Scientist: The target is bacterial 7,8-dihydroneopterin aldolase: MDKLIIKGLRFHGLHGVFEQEKITGNLFEVDLAFTLSLQKAGETDDLTETVDYAKARSFVEEIIKSSPMNLIETISLKIGEALFHEFEPDLLEVKVRKLNPPMDGETEYSEVTMQWPR

The starting binder is a nanobody: EVQLVESGGGVVQPGGSLRLSCAASGFISDILNEYWYRQAAGIERELIARIFVTGDTEYVDSVKGRFTISRDNSENTMYLQMNSLRAEDTGLYYCAKLVFEAGSVEVEQIWGQGTLVTVSS

The two are predicted to dock like this:
């Protein structure tokens, strides 16, 4: 089964459990893996036969820039529900990372990986 | 409770134009995509145009170049400009929006009631 991977989508968002995070925000990084047949798109050279990564990116950006959420699990679920509905891949994997500042020194990021269908 | 209401349908001669509108009865947050569908008698409802959160648009081949989807975010209204109408464009036209369900991570597609377009030869 063919895959289309979009890796390293980074956006600033006001998400986290602490109130200061909802004010100053955090940097989030998202990886997407769509499993679907790419043969027809390759044969026709037709963007409508595949996942347009600019459109997938725009869904991720809109969700991360939306109202504050507490958990990256919630961010990942929203991203996956929207993308799975719109693009209807056979499988979708979403990874969401919350990147800590380097001066923190203890944790580089926390990451969830979630899969569709669910 | 938010409802979508289409307007602007009617009877028009071949070659004519109509402009459809889709208004929401209240505030809708977290809109991801907006769509126009049409349904001819005895046929399944088909997507004919969509506009993405970015403003990008897509059309099916049968309407490309003749129909234009647009939106006015300040009035919470979406439009379909239909030019060069043909008998085959006759049908019931629905607007739809993809949104997150309130208080949920799940998406839903909300629908209007439809507006009838008749292209009479």
């Amino acid at each position: 089964m063919d895959k289309l991977i979009i890796k390293g989508l980074r956006f600033h968002g006001l998400h986290g459990v602490f109130e200061q995070e909802k004010i100053t925000g955090n940097l989030f990084e998202v990886d997407l893996a769509f499993t679907l047949s790419l043969q027809k798109a390759g044969e026709t050279d037709d963007l409508t036969e595949t996942v347009d990564y600019a459109k997938a990116r725009s869904f991720v950006e809109e969700i991360i820039k939306s109202s504050p959420m507490n958990l990256i699990e919630t961010i990942s679920l929203k991203i996956g529900e929207a993308l799975f509905h719109e693009f209807e891949p056979d499988l979708l994997e979403v990874k969401v990372r919350k990147l800590n500042p380097p001066m923190d020194g203890e944790t580089e990021y926390s990451e969830v990986t979630m899969q569709w269908p669910r | 409770e938010v409802q979508l209401v289409e307007s602007g349908g009617g009877v028009v001669q071949p070659g004519g134009s109509l402009r459809l509108s889709c208004a929401a009865s209240g505030f809708i947050s977290d809109i991801l995509n907006e769509y126009w569908y049409r349904q001819a008698a005895g046929i399944e409802r088909e997507l004919i145009a969509r506009i993405f959160v970015t403003g990008d648009t897509e059309y099916v081949d049968s309407v490309k170049g003749r129909f234009t989807i647009s939106r006015d975010n300040s009035e919470n209204t979406m439009y379909l400009q239909m030019n060069s109408l043909r008998a085959e464009d006759t049908g019931l036209y629905y607007c739809a929006k993809l949104v997150f369900e309130a208080g949920s991570v799940e998406v839903e597609q909300i629908w209007g009631q439809g507006t009838l377009v008749t292209v009479s030869s």

How does it sit?

Colleague: All structures and binding effects here are computed, not measured. Numbering runs sequentially along each chain, without an antibody scheme.

The nanobody lies against a mostly helical surface. In CDR1, L32 and N33 meet target F59, while N33 and Y35 hydrogen-bond to target E86. In CDR2, R50 forms a salt bridge with target E86, and F52, V53 and T54 cover target K55, S58, F59 and E62. CDR3 lays L98, F100, V105 and V107 across target I63 and the helix from L77 to H85.

Scientist: Should E58->L, the first replacement, be considered a gain-of-binding variant?

Colleague: No, it is predicted to lose binding. Binder E58 sits near the like-charged target D52 but also rests against target K55. With leucine, no reliable pose emerges, so an acid beside that lysine may be worth the repulsion.

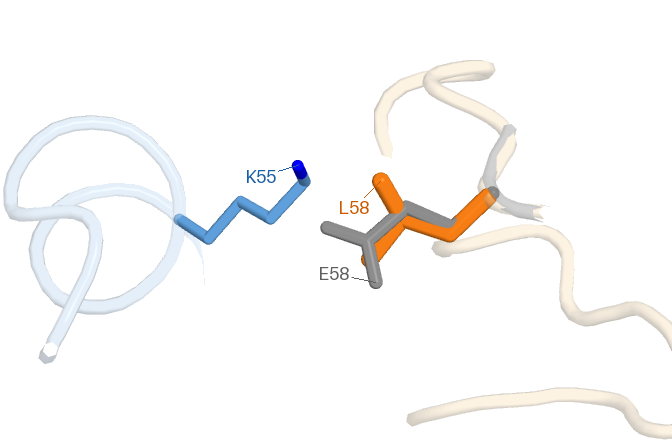
E58->L beside target K55, with the old side chain gray, the new one orange and target residues blue. Each close-up shows one of several predicted models, with close polar atoms joined by dashes; a bond that most other predictions lack is treated as absent in the text.

Scientist: What do E106->N, V107->H and Q109->L together mean for target engagement?

Colleague: Probably weaker engagement. Binder E106 and Q109 only graze the target, whereas V107 nestles against target E81, A82 and H85. Histidine may fit poorly there, but the variant's placement is uncertain and no single replacement can be blamed.

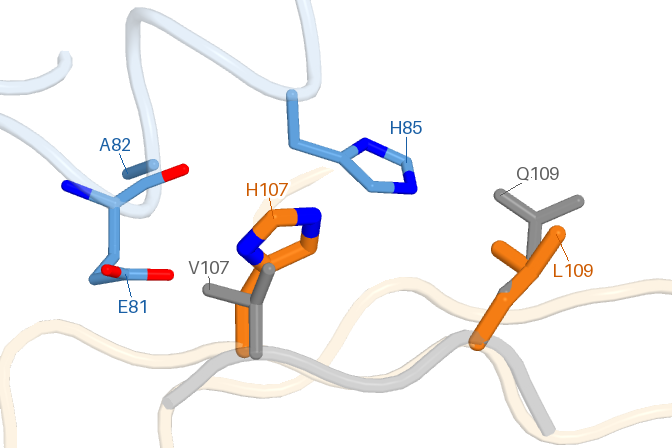
V107->H and Q109->L near target E81, A82 and H85.

Scientist: Could V107->L give the binder a tighter hold?

Colleague: Yes, a tighter hold is predicted, making this the baseline, the best design so far. Leucine keeps target E81 and H85, perhaps filling that space better. Binder D30 gains a salt bridge to target K78 and binder L32 reaches target A82, although the CDR1 hydrogen bonds to target E86 disappear.

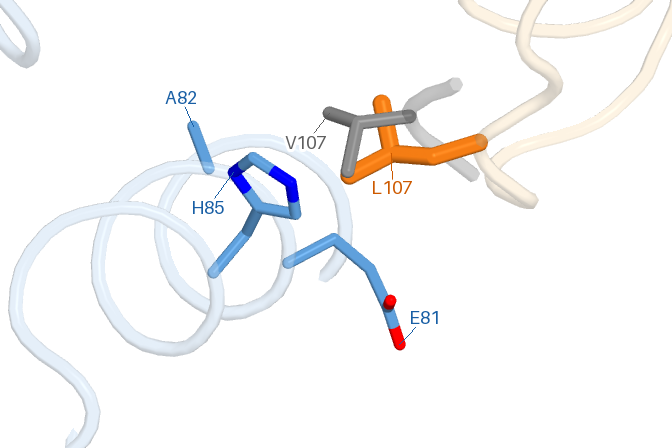
V107->L with target E81, A82 and H85.

Scientist: What do T54->Y, F100->K and L107->H do to binding?

Colleague: They greatly impair predicted binding, leaving no dependable pose. Binder T54, F100 and L107 normally meet target S58, K78 and the E81/H85 pair, respectively. A lysine facing target K78 could be repelled, though this round doesn't isolate that.

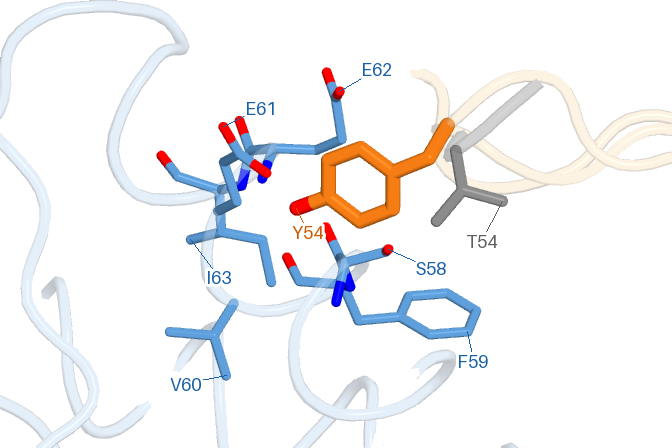
T54->Y alongside target residues S58 through I63.

Scientist: Is the interaction likely to be reinforced by F52->R, F100->M and V105->A?

Colleague: No, it is expected to be badly undermined. In the baseline, F52 lies against target K55, F59 and E86, while binder F100 and V105 cover target K78. Arginine near target K55 may be unfavorable, but there is no trustworthy pose to check.

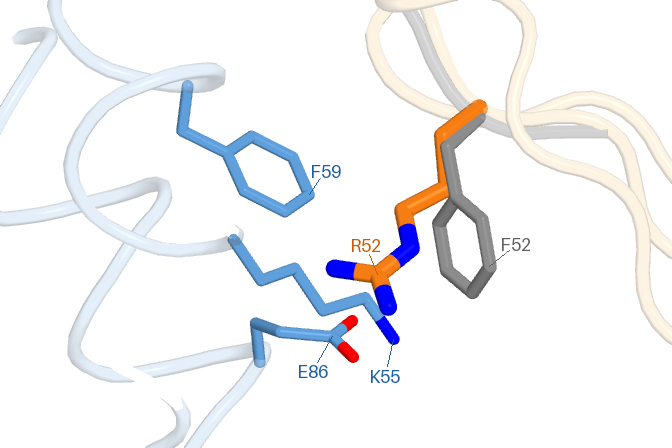
F52->R among target K55, F59 and E86.

Scientist: What is your verdict on L98->Y: help, hindrance or neither?

Colleague: A hindrance, as modelled. Binder L98 rests on target H85, whereas the tyrosine meets target E62 in a different pose. The larger ring may not fit the original arrangement.

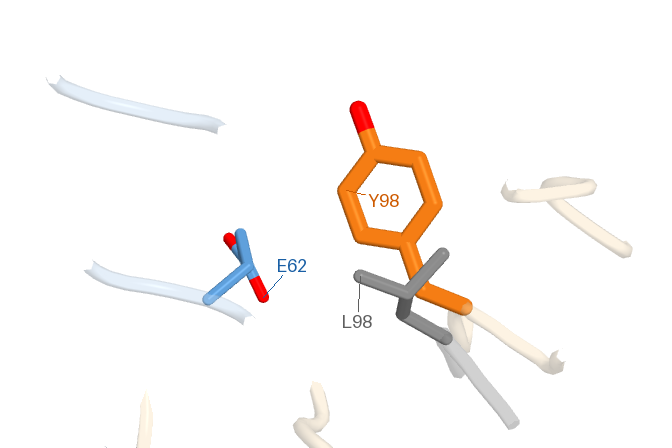
L98->Y with target E62.

Scientist: Do D30->L, N33->L and F52->E make a gain-of-binding variant?

Colleague: Yes, it gains predicted binding and becomes the baseline. Binder position 30 trades its salt bridge with target K78 for packing against target E62, I63 and S66, and binder L33 settles onto target F59. Binder E52 pairs with target K55 but approaches the like-charged target E86. Added nonpolar contact may explain the gain.

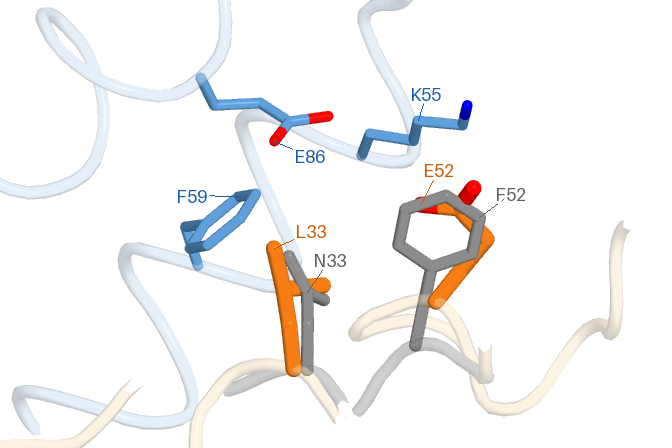
F52->E and N33->L near target K55, F59 and E86.

Scientist: Predict the consequence of S29->K, L32->F and L33->F for engagement.

Colleague: Probably much weaker engagement. Binder position 29 still only brushes target S67. Both rings keep target F59 and between them add target I63, A82, H85 and E86, yet binder E58 loses a salt bridge to target K55. Bulk in CDR1 may unseat CDR2.

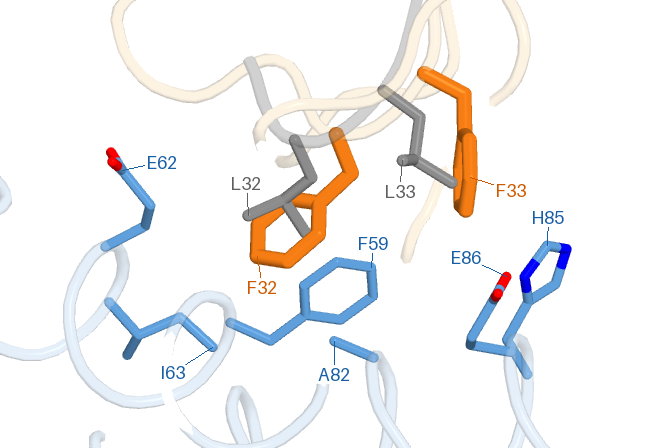
L32->F and L33->F amid target F59, I63, A82, H85 and E86.

Scientist: Could E52->F tighten the hold?

Colleague: Yes, the computed hold is tighter, and this becomes the baseline. Phenylalanine gives up the salt bridge to target K55, but lies against both target K55 and F59 and removes the acid near target E86. This suggests the leucines at binder 30 and 33, one or both, drove the earlier gain.

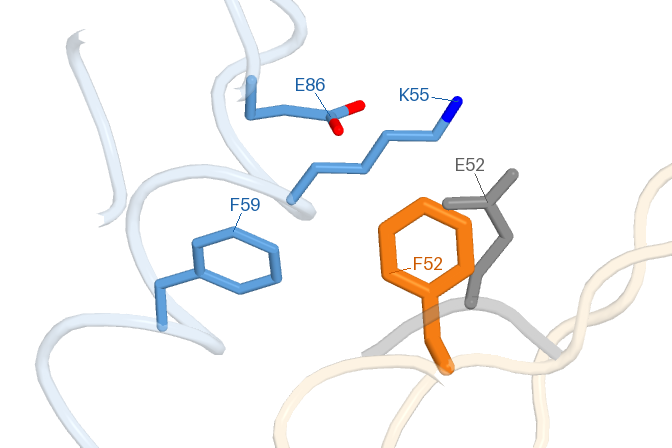
E52->F with target K55, F59 and E86.

Scientist: Explain what E58->D does to binding.

Colleague: It impairs modelled binding. Both acids form a salt bridge with target K55, and binder T54 even gains contact with target S58, so the contacts don't explain why the shorter side chain fares worse.

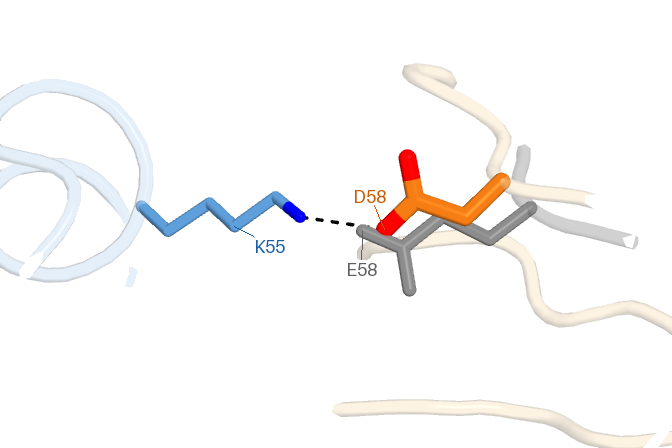
E58->D beside target K55.

Scientist: Is Y35->V likely to reinforce the interaction?

Colleague: No, it is predicted to undermine it. Binder Y35 only skims target H85, but with valine that touch fades and binder L33 loses its packing against target F59. The tyrosine may support the neighboring loop.

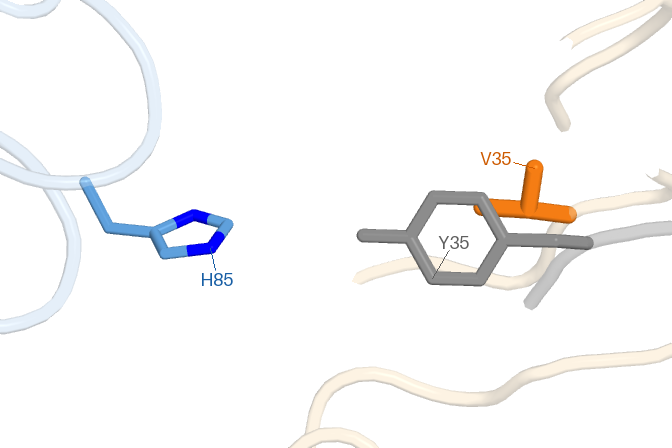
Y35->V near target H85.

Scientist: Are L30->G, L32->I and V53->S a help, a hindrance or neither?

Colleague: A large predicted hindrance. Glycine forfeits the leucine's contacts with target E62, I63 and S66. Binder I32 sits more firmly on target F59 and I63, and binder S53 swaps packing for a hydrogen bond to target E62, apparently without compensating.

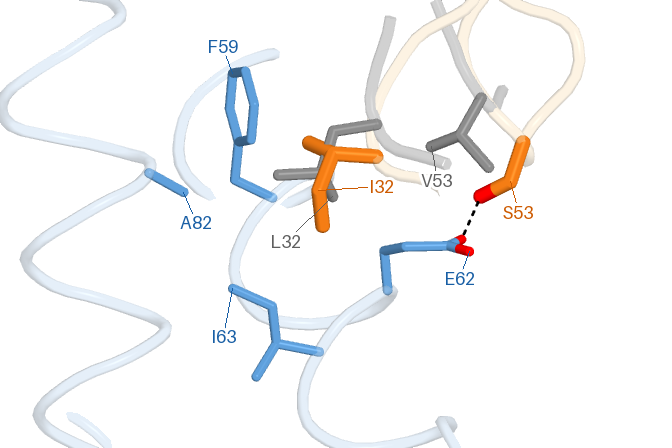
L32->I and V53->S with target F59, E62, I63 and A82.

Scientist: Should F52->I, L98->H and V105->A together count as a gain in binding?

Colleague: Yes, a gain is predicted, and all three enter the baseline. Binder I52 keeps target K55 and F59, binder H98 keeps target H85, and binder A105 nestles against target L77 and K78, where valine made only glancing contact. Binder S29 also gains a hydrogen bond to target K78. The smaller alanine may allow a closer approach, though its contribution isn't isolated.

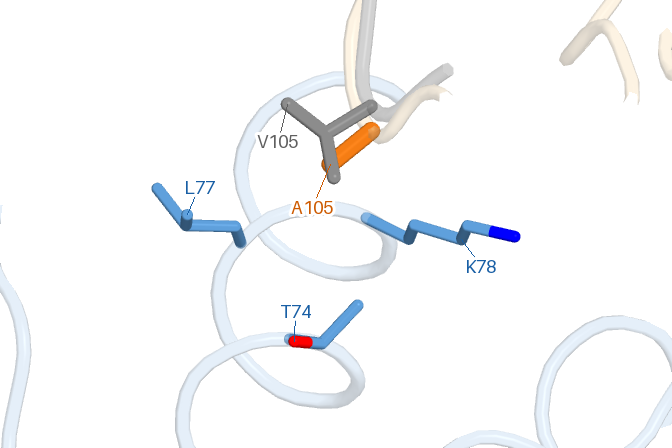
V105->A near target T74, L77 and K78.

Scientist: How would L33->A, I52->F and A105->V affect engagement?

Colleague: Much weaker engagement is expected. Binder A33 makes no lasting contact, and V105 keeps target L77 but not K78. Binder F52 has the same partners as isoleucine. Binder S29 loses its hydrogen bond and L32 slips from target F59, suggesting a less settled CDR1.

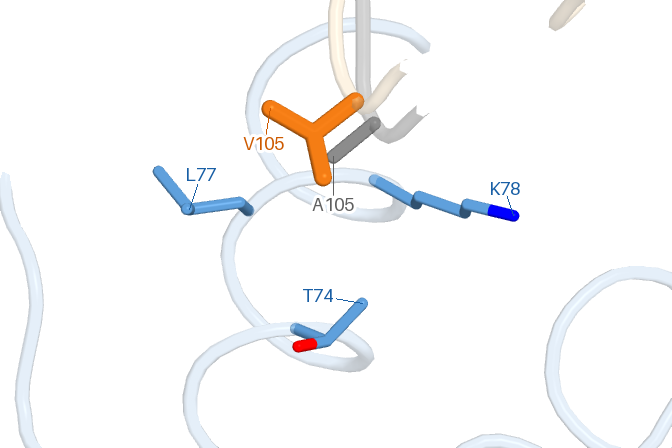
A105->V near target T74, L77 and K78.

Scientist: Could Y35->L, I52->Q and V53->Y give a tighter hold?

Colleague: No, the modelled hold is far looser. Binder Q52 hydrogen-bonds to target S58 instead of covering target K55 and F59, while binder Y53 adds a backbone hydrogen bond to target E62. Binder L35 and H98 lose touch with target H85. The new polar bonds seem a poor exchange for the packing.

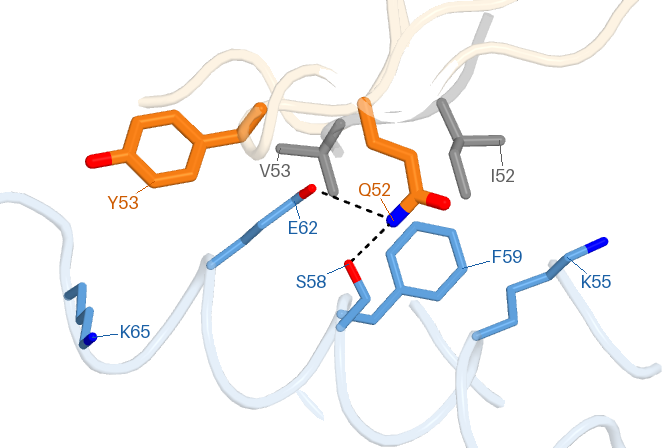
I52->Q and V53->Y among target K55, S58, F59, E62 and K65.

Scientist: What does T54->L do to binding?

Colleague: It impairs predicted binding. Leucine presses on target S58, which threonine only grazes, but binder I52 loses target F59 and binder F100 loses target I63. Extra bulk here may lever the binder off that hydrophobic patch.

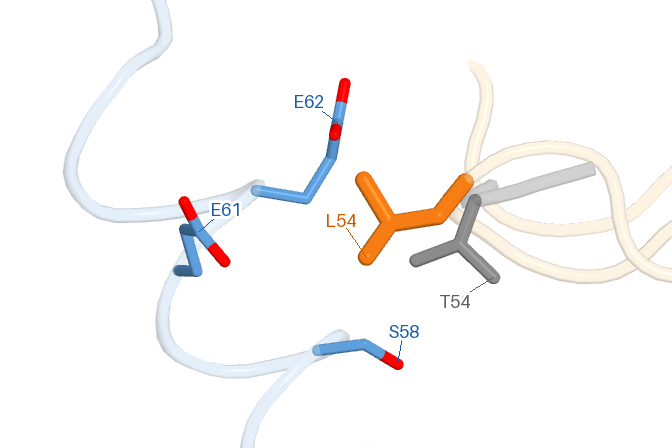
T54->L with target S58, E61 and E62.

Scientist: Which design comes out best overall?

Colleague: The one carrying D30->L, N33->L, F52->I, L98->H, V105->A and V107->L: EVQLVESGGGVVQPGGSLRLSCAASGFISLILLEYWYRQAAGIERELIARIIVTGDTEYVDSVKGRFTISRDNSENTMYLQMNSLRAEDTGLYYCAKHVFEAGSAELEQIWGQGTLVTVSS

Its predicted binding is far better than the starting design's, with moderate confidence in the modelled interface.

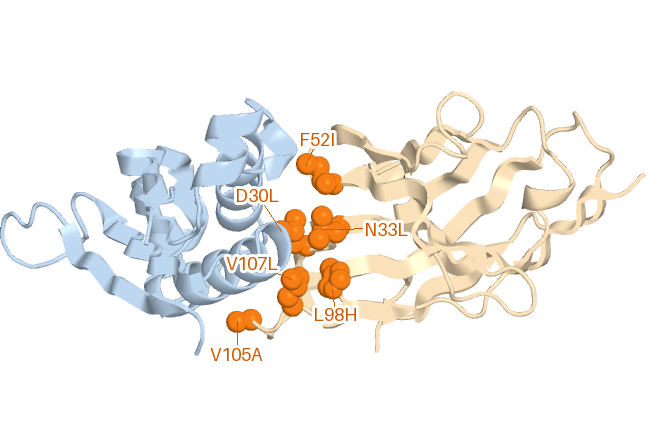
The final complex, with the target pale blue, the binder pale orange and side chains that differ from the start as orange spheres.

Scientist: So what does this target want from a binder?

Colleague: The predictions favor medium-sized nonpolar side chains over target F59, I63 and neighboring E62, supplied by binder L30, L32, I52 and V53, with L33 alongside. Against the target helix from L77 to H85, they favor the ring of binder F100 and leucine at 107, with H98 and a small A105 in the best combination. Polar contacts complete the interface: binder E58 with target K55, binder R50 with target E86, and binder S29 with target K78.

Single replacements support glutamate over leucine or aspartate at binder 58, a hydrophobic side chain over an acid at 52, and tyrosine over valine at 35. They also argue against extra bulk at binder 54 and tyrosine at 98. Combined rounds warn, less conclusively, against paired aromatics at binder 32 and 33, tiny residues at 30 or 33, histidine at 107, and positive charges facing target K55 or K78. Added contacts tend to disappoint when they displace existing packing or the salt bridge from binder E58.